# Substitutions in a nanobody designed against the toxin RelE

The target is the bacterial addiction module toxin RelE.

Target sequence: MSRIVTFYKTIDGRCPIQYFLDSLPSKVTQKVTWILSLLEDLDVVPSSYFKKLVGTEEIWECRIQFGSNAYRIFCFFVDNSVIVLTHGFIKKSQKIPKYEIEKAEAYRRDFLERRKRHE

Starting nanobody, numbered sequentially: EVQLVESGGGLVQPGGSLRLSCAASGVNLRGATAGWFRQAPGKGREFVATHRRIGTDVRTNYADSVKGRFTISRDNAGNSVYLQMNSLRAEDTAVYYCLFRILGSPDDDELYDYWGQGTQVTVSS

Predicted starting complex, target first:
């Protein structure tokens, strides 16, 4: 079974995940790219790399460690086969800030509402 | 083990076109960064183009000297990378090498570069 990863874009065409990726050192971006390819290729992705966030509006996190930095990319599923990446950030504490979760949830709602209007 | 086979080089007149191919075998090549470098006689190896794919998003990057004339592309499986070279010039004469940059495992920070053996491109009247 294969999945397809795609990027969320705002109504005015901005791409938060691309902005995040562009801000990263080249080696970090290359590791992120590799980890994200596992989401497309593996039937079951280990929870150390990919995990559903309990208590959220269907948000999943992709977990990337590089050196001393912990990177997170939030995403959600559409129809069990499409993974839409919302945005990324560097995890600076043990807890993920609520505003990052709320941002991903808002992006998901926007994506689904606009997609429904066109399909 | 990753193995790379380049092809498509040759002799061509200025203004002509060539298409280089690089076929790779190995694990999980879809997530790898792929690219082309070249080396003219007596010079160091220089960047030509890279291709990175994340799902439906593709990012390409080109050296200024080839931008607008060369196009990098990749098959759907990600195992082959191509370089379409148009409007070739004498200064494009070089041995062209493909590159795949691969992460050993998701837990590693080490990136491993795999290079092809090279294919000669000669642009001469």
């Amino acid at each position: 079974m294969s999945r397809i990863v795609t990027f969320y874009k705002t109504i005015d065409g901005r791409c938060p995940i691309q902005y995040f990726l562009d801000s990263l050192p080249s080696k970090v971006t290359q590791k992120v790219t590799w980890i994200l390819s596992l989401l497309e290729d593996l039937d079951v992705v280990p929870s150390s790399y990919f995990k559903k966030l309990v208590g959220t509006e269907e948000i999943w996190e992709c977990r990337i460690q590089f050196g001393s930095n912990a990177y997170r990319i939030f995403c959600f599923f559409v129809d069990n086969s499409v993974i839409v990446l919302t945005h990324g950030f560097i995890k600076k504490s043990q807890k993920i800030p609520k505003y990052e979760i709320e941002k991903a949830e808002a992006y998901r709602r926007d994506f689904l509402e606009r997609r429904k209007r066109h399909e | 083990e990753v193995q790379l086979v380049e092809s498509g080089g040759g002799l061509v007149q200025p203004g002509g076109s060539l298409r280089l191919s690089c076929a790779a075998s190995g694990v999980n090549l879809r997530g790898a960064t792929a690219g082309w470098f070249r080396q003219a006689p007596g010079k160091g190896r220089e960047f030509v183009a890279t291709h990175r794919r994340i799902g439906t998003d593709v990012r390409t990057n080109y050296a200024d000297s080839v931008k607008g004339r060369f196009t990098i592309s990749r098959d759907n499986a990600g195992n082959s990378v191509y370089l379409q070279m148009n409007s070739l010039r004498a200064e494009d004469t070089a041995v062209y090498y493909c590159l795949f940059r691969i992460l050993g495992s998701p837990d590693d920070d080490e990136l491993y570069d795999y290079w092809g053996q090279g294919t000669q491109v000669t642009v001469s009247s």

All structures and outcomes described here are computed predictions, not measurements, and real binding may differ.

## 1. R30K/D57N/I102A/D109E

The binder is changed by R30K/D57N/I102A/D109E, with no net effect on predicted binding. Lys30 in CDR1 keeps the salt bridge to target Asp41 and adds one to target Glu40, while Glu109 in CDR3 loses the bridge to target Lys31. Binder Asn57 still rests against target Phe7, and binder Ala102 only grazes the target. Gains and losses may cancel, and the starting design remains the parent sequence, on which the next variant is built.

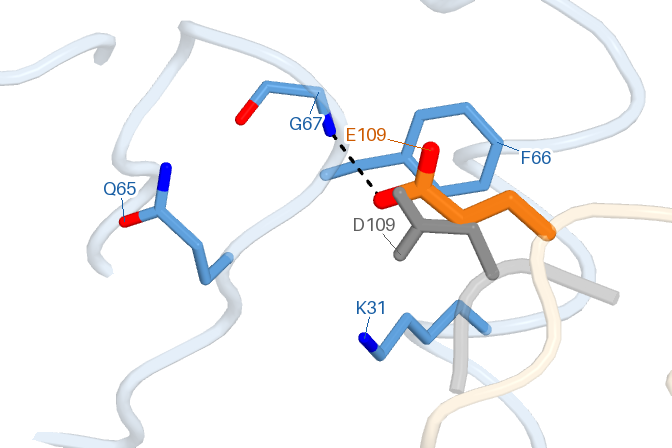
D109E beside target Lys31, Phe66 and Gly67, with the old side chain gray, the new one orange and target residues blue. Here and below, any dashes link polar atoms that lie close in one sampled model; only those that persist from model to model count as bonds in the text.

## 2. R30W

Next to the parent sequence, the R30W variant is predicted to bind worse. Binder Arg30 pairs with target Asp41, whereas the uncharged tryptophan merely brushes target Ser37 and Asp41. The lost salt bridge is the likely cost, and arginine stays.

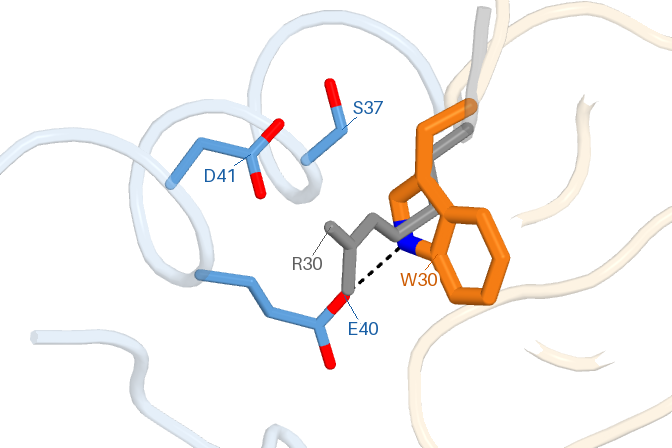
R30W with target Ser37, Glu40 and Asp41.

## 3. D57N/D109E

The D57N/D109E substitutions enhance predicted affinity. Binder Asn57 stays against target Phe7. Binder Glu109 gives up the bridge to target Lys31 but retains packing with target Phe66 and a hydrogen bond to the target Gly67 backbone. Elsewhere, binder Gly31 and Thr33 gain hydrogen bonds to target Gln30. Both substitutions are carried forward. They also occur in variant 1, where R30K/I102A apparently offsets their benefit.

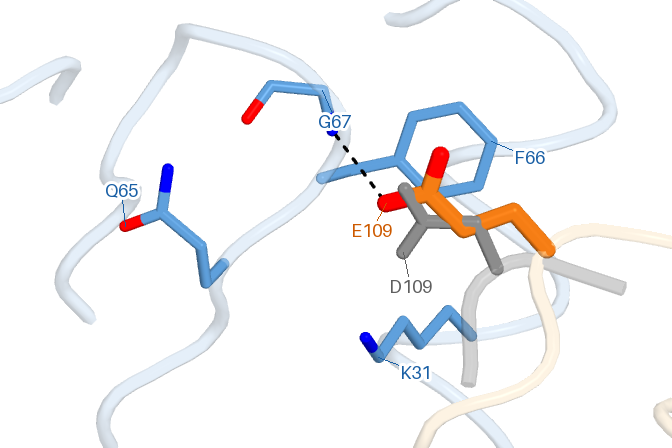
D109E with target Lys31, Gln65, Phe66 and Gly67.

## 4. P106M/E110F

The binder receives P106M/E110F, and a large impairment of predicted binding follows. Pro106 in CDR3 lies against target Trp34 and Tyr49, and its backbone hydrogen-bonds to target Lys31. Methionine keeps none of this, while binder position 110 has no lasting contact before or after. Losing a proline that shapes the loop is the likelier cause. The pair is discarded.

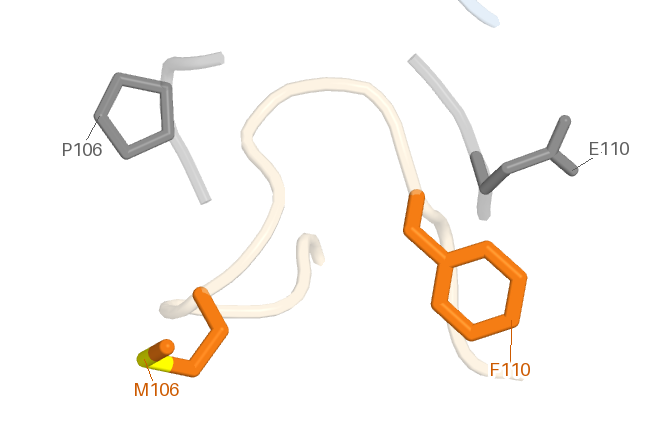
P106M/E110F, with the old binder laid onto the new pose.

## 5. E109D

Compared with the parent sequence, the E109D variant is expected to bind worse. Binder Asp109 recovers the salt bridge to target Lys31, but the hydrogen bonds from binder Gly31, Thr33 and Arg101 to target Gln30 disappear. The longer glutamate may let the loops settle more favorably, and it is retained.

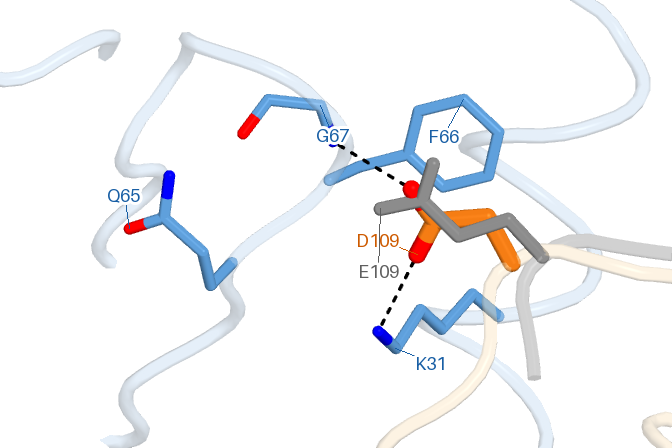
E109D with target Lys31, Phe66 and Gly67.

## 6. R52L

The R52L substitution enhances modelled affinity. Arg52 in CDR2 touches target Thr29 and Thr33, and leucine keeps only the latter contact. Nearby, binder Ile54 shifts from target Thr33 and Leu36 to target Leu21, and binder Thr56 settles against target Thr6. Removing a long, charged side chain that has no salt bridge to the target may help the loop fit this largely nonpolar patch. Leu52 joins the parent sequence.

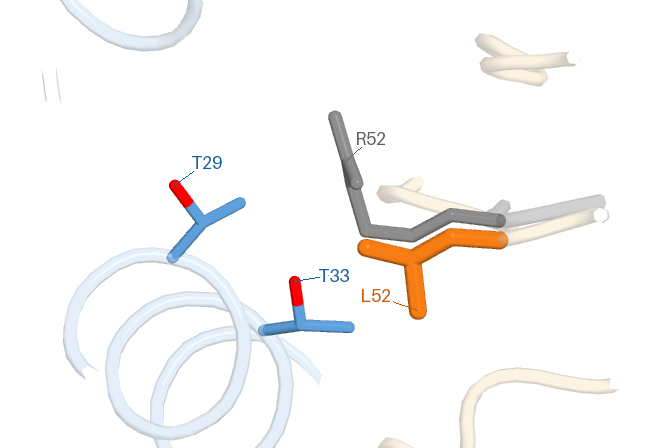
R52L with target Thr29 and Thr33.

## 7. L103Y

Changing the binder by L103Y impairs predicted binding. Leu103 in CDR3 lies against target Lys31 and Trp34. Tyrosine loses Trp34, although it reaches target Gln30 and Phe66 and hydrogen-bonds to the target Lys27 backbone. These broader contacts do not readily explain the decline, and the variant is set aside.

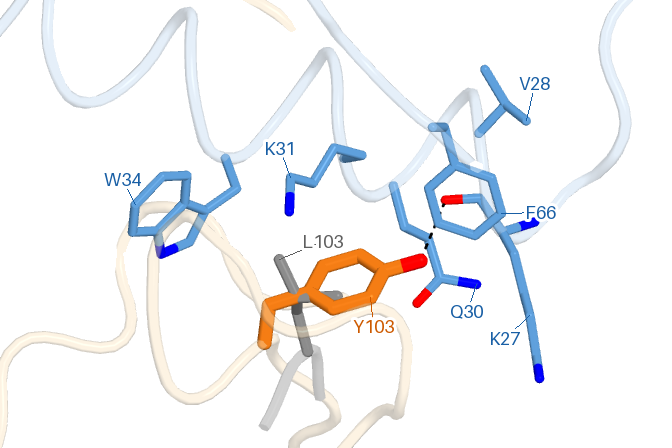
L103Y with target Lys27, Gln30, Lys31, Trp34 and Phe66.

## 8. E109D

Against the parent sequence that now carries Leu52, the E109D variant is again predicted to bind worse. Binder Asp109 regains the bridge to target Lys31 with no other change in contacts, so the contacts leave the result unexplained. An added salt bridge need not be a net gain, and glutamate stays.

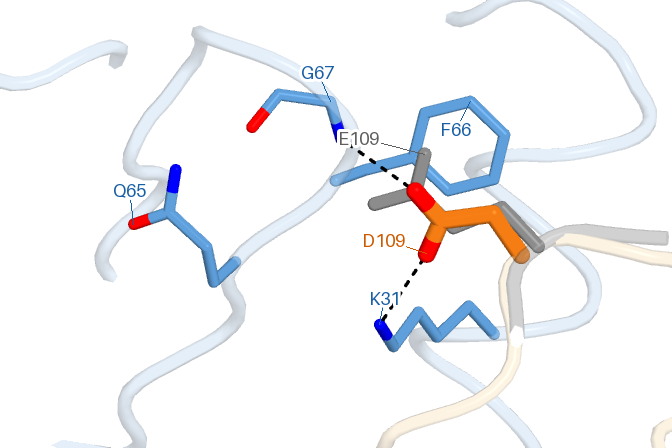
E109D beside target Lys31, Gln65, Phe66 and Gly67.

## 9. R30Y/A32Q/R53L/N57F

The R30Y/A32Q/R53L/N57F substitutions greatly reduce predicted affinity. The variant cannot be placed reliably on the target, so its contacts are unknown. In the parent sequence, Arg30 and Arg53 pair with target Asp41 and Glu40, Ala32 grazes target Gln30, and Asn57 meets target Phe7. Removing both positive charges is a plausible cause. Nothing is kept.

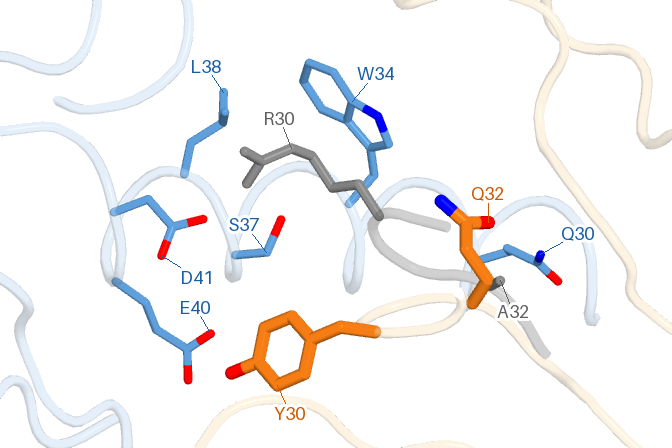
R30Y/A32Q laid onto the earlier design's pose, near target Gln30, Trp34, Ser37 and Asp41.

## 10. I54F/E109D

The binder is changed by I54F/E109D, and predicted binding is impaired. Binder Phe54 keeps isoleucine's contacts with target Phe7 and Leu21 and extends to target Thr29, Val32, Thr33 and Leu36. Binder Asp109 trades the hydrogen bond to target Gly67 for the bridge to target Lys31. Since E109D alone is unfavorable, the decline cannot be assigned to phenylalanine. The parent sequence stands.

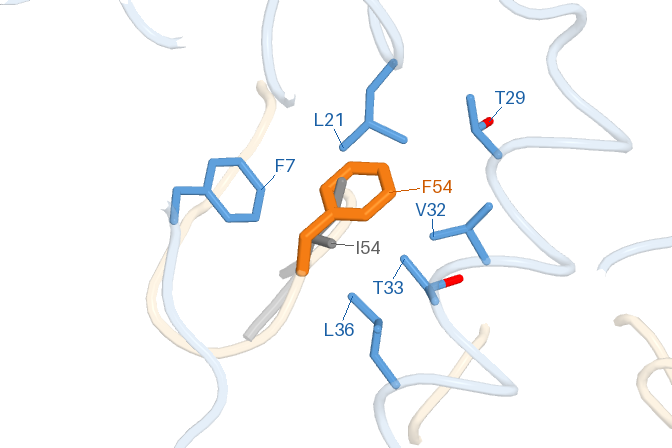
I54F with target Phe7, Leu21, Thr29, Val32, Thr33 and Leu36.

## 11. N28K/I54F/L103Y/E109D

Next to the parent sequence, the N28K/I54F/L103Y/E109D variant is predicted to bind better. Binder Lys28 forms a salt bridge to target Asp41, where asparagine had no stable contact. Binder Phe54 again spans the nonpolar patch, and binder Asp109 engages target Lys31, Phe66 and Gly67. Binder Tyr103 makes its earlier contacts and now also meets target Trp34, through packing and a backbone hydrogen bond.

Only N28K is new, but it is not tested alone, and the substitutions may depend on one another. All four are carried forward.

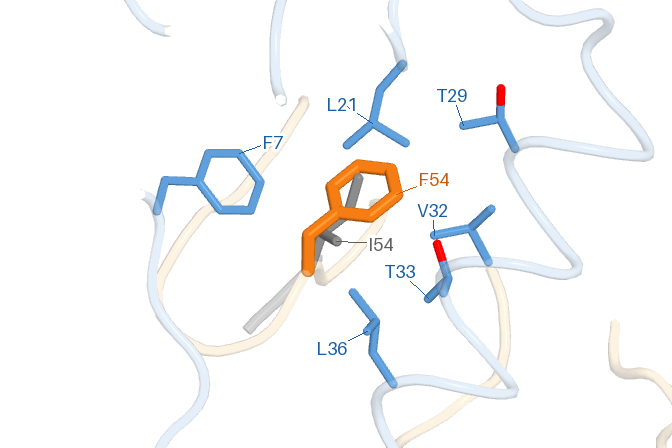
I54F among target Phe7, Leu21, Val32 and Leu36.

## 12. Y103W/P106Q

The Y103W/P106Q substitutions reduce computed affinity. Binder Trp103 covers much the same surface as tyrosine but hydrogen-bonds to the backbone of target Gln30 instead of Lys27. Binder Gln106 leaves target Trp34 and bonds to the backbones of target Ser48 and Arg63. The new bonds may not repay the loss of proline's rigidity. Neither change is kept.

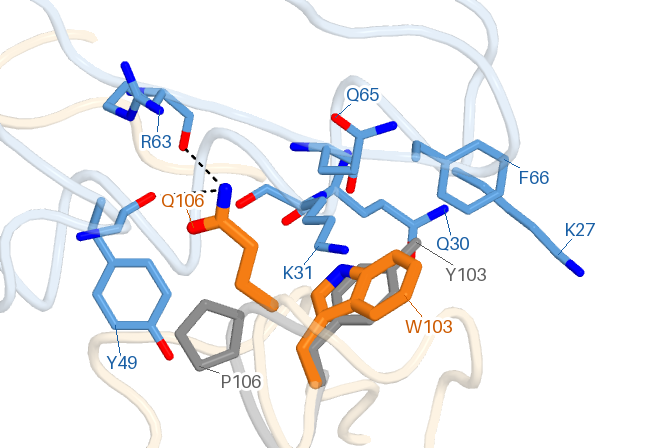
Y103W/P106Q with target Lys27, Gln30, Ser48, Tyr49 and Arg63.

## 13. L52F/T56P

The binder receives L52F/T56P, and predicted binding is severely impaired. Binder Thr56 pairs backbone to backbone with Val5 in a target strand and also hydrogen-bonds to target Thr6. Proline, lacking both an amide hydrogen and a hydroxyl, only rests against target Thr6 and Phe7. Binder Phe52 presses closer to target Thr29 and Thr33. The broken strand pairing probably matters most, though the bulkier ring may contribute. Both are dropped.

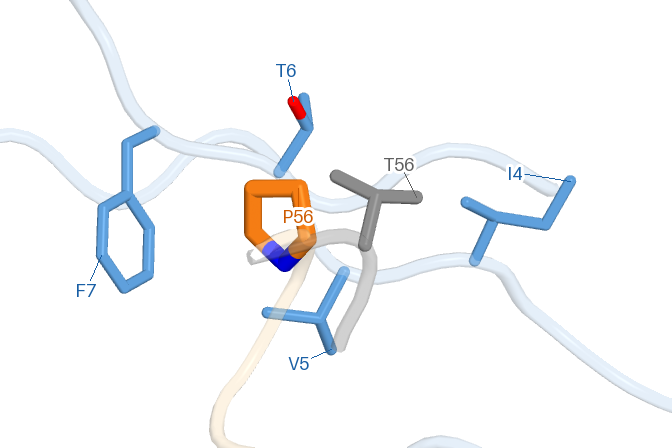
T56P with target Ile4, Val5, Thr6 and Phe7.

## 14. N57S/R59L

Compared with the parent sequence, the N57S/R59L variant is expected to bind far worse, and it is discarded. No dependable model of its complex emerges. Binder Asn57 had rested on target Phe7 and binder Arg59 had paired with target Asp22, which suggests that one or both help anchor CDR2.

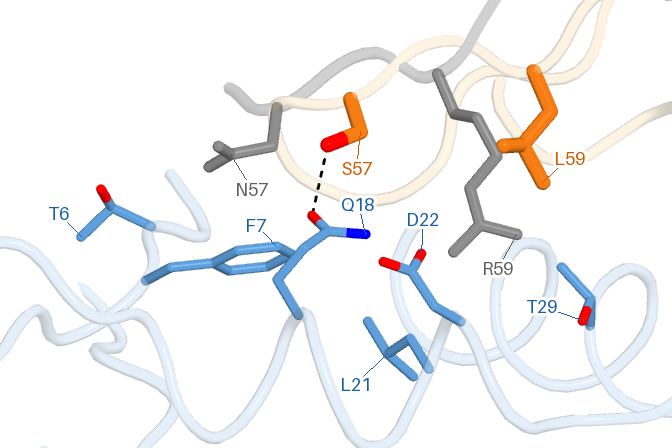
N57S/R59L with target Phe7, Leu21 and Asp22.

## 15. R30H/F54Y/Y103Q/P106W

The R30H/F54Y/Y103Q/P106W substitutions reduce predicted affinity. Binder His30 replaces salt bridges to target Glu40 and Asp41 with hydrogen bonds, and binder Tyr54 brings a hydroxyl to the nonpolar patch. Binder Gln103 retains only target Lys31 and Trp34. Binder Trp106 reaches widely, adding target Ile35, Leu38, Val45 and Cys62, but this apparently does not compensate. The variant is not adopted.

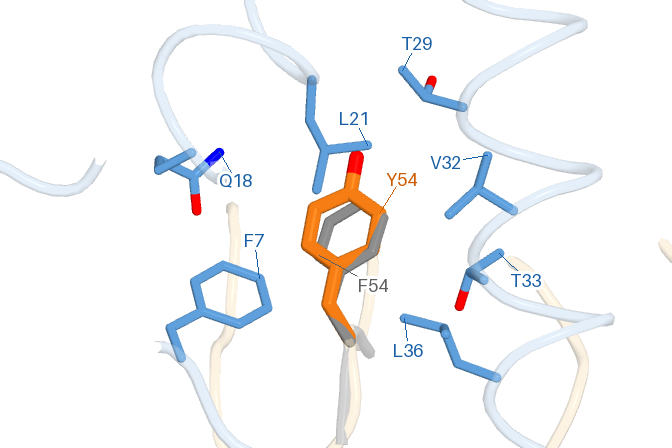
F54Y with target Phe7, Leu21, Val32, Thr33 and Leu36.

## 16. K28T/Y103L

Changing the binder by K28T/Y103L greatly impairs modelled binding. Binder Thr28 loses the bridge to target Asp41, and binder Leu103 gives up target Lys27, Gln30 and Phe66. Leucine was preferred in the comparison of variant 7, so any advantage of tyrosine seems to depend on the surrounding sequence. Lys28 and Tyr103 remain in the binder.

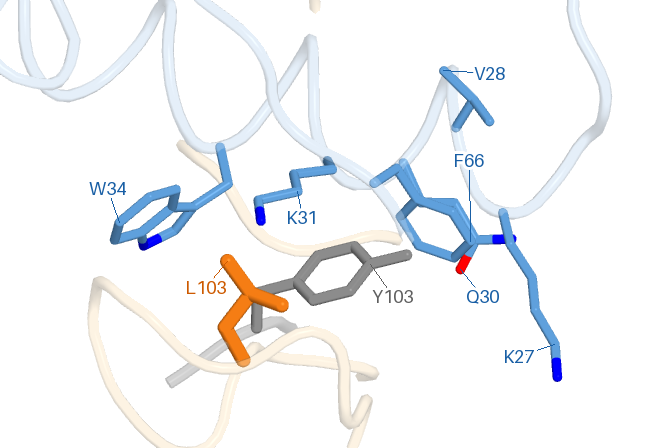
Y103L with target Lys27, Gln30, Lys31, Trp34 and Phe66.

## 17. R53L/G55I

Next to the parent sequence, the R53L/G55I variant is predicted to bind far worse. Binder Leu53 cannot form arginine's salt bridge to target Glu40. Binder Ile55 gains packing against target Phe7 and Leu36, but its neighbor Thr56 loses the backbone pairing with target Val5. Lost charge and a crowded loop could both contribute, and neither substitution is retained.

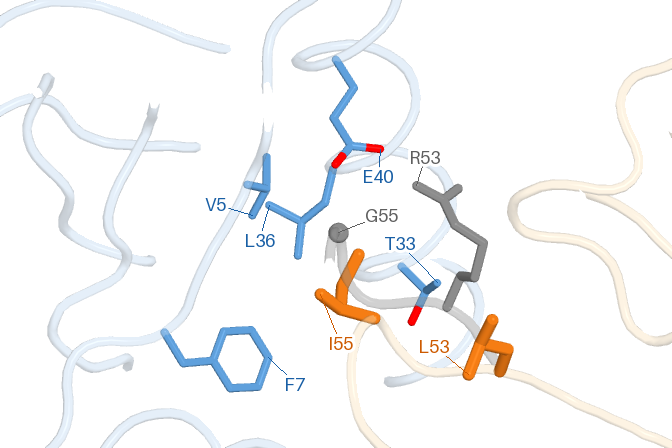
R53L/G55I with target Val5, Phe7, Leu36 and Glu40.

## 18. A32H/R53K/Y103L/L111T

The A32H/R53K/Y103L/L111T substitutions sharply reduce predicted affinity. Binder Lys53 keeps the positive charge yet fails to hold the bridge to target Glu40. Binder Leu103 again covers less surface than tyrosine, binder Thr111 loses target Lys27, and binder His32 only skims the target. Several losses probably add up, and the variant is discarded.

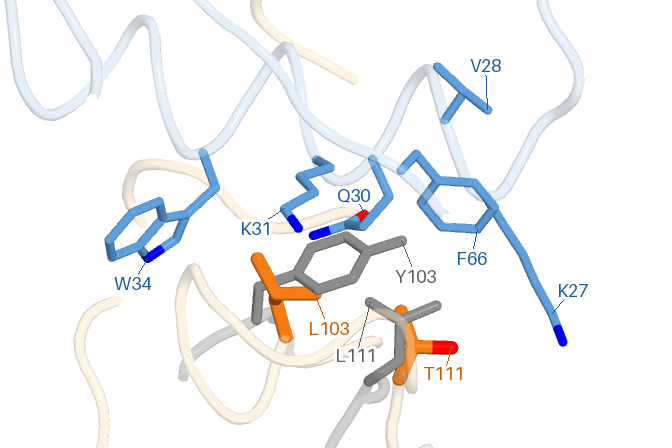
Y103L/L111T with target Lys27, Gln30, Lys31 and Trp34.

## What the predictions favor

The best design is variant 11, which carries N28K/R52L/I54F/D57N/L103Y relative to the start, with position 109 back at aspartate. It is predicted to bind far better than the starting nanobody, and its interface is modelled with confidence.

Final sequence: EVQLVESGGGLVQPGGSLRLSCAASGVKLRGATAGWFRQAPGKGREFVATHLRFGTNVRTNYADSVKGRFTISRDNAGNSVYLQMNSLRAEDTAVYYCLFRIYGSPDDDELYDYWGQGTQVTVSS

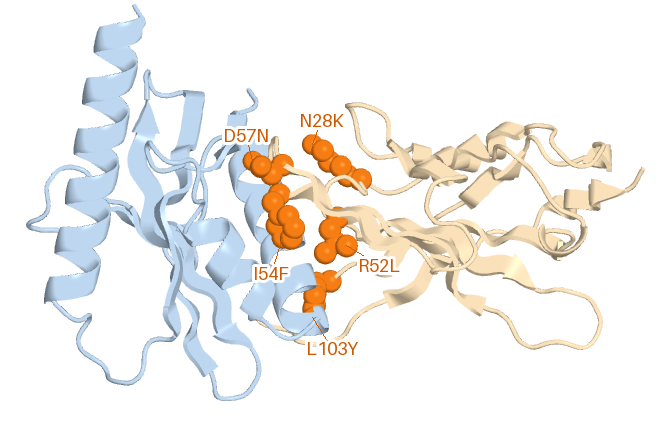
The final complex, with the target pale blue, the binder pale orange and side chains that differ from the start as orange spheres.

The predictions favor positive side chains facing the target's acidic residues: binder Lys28, Arg30 and Arg53 at target Glu40 and Asp41, and binder Arg59 at target Asp22. In CDR2, they favor leucine over arginine at 52, along with Phe54 on the nonpolar patch, a small Gly55, Thr56 paired with the target strand and Asn57 on target Phe7. In CDR3, they favor Tyr103 and Pro106 around target Lys31 and Trp34, with an acidic residue at 109. Binder Phe54, Tyr103 and the return to Asp109 are favored only as a set that includes Lys28.

Changes to avoid are those that remove the binder's salt bridges to the acidic residues, disturb the strand pairing or replace binder Pro106, although most of this evidence comes from combined substitutions. Additional contacts alone do not ensure better predicted binding.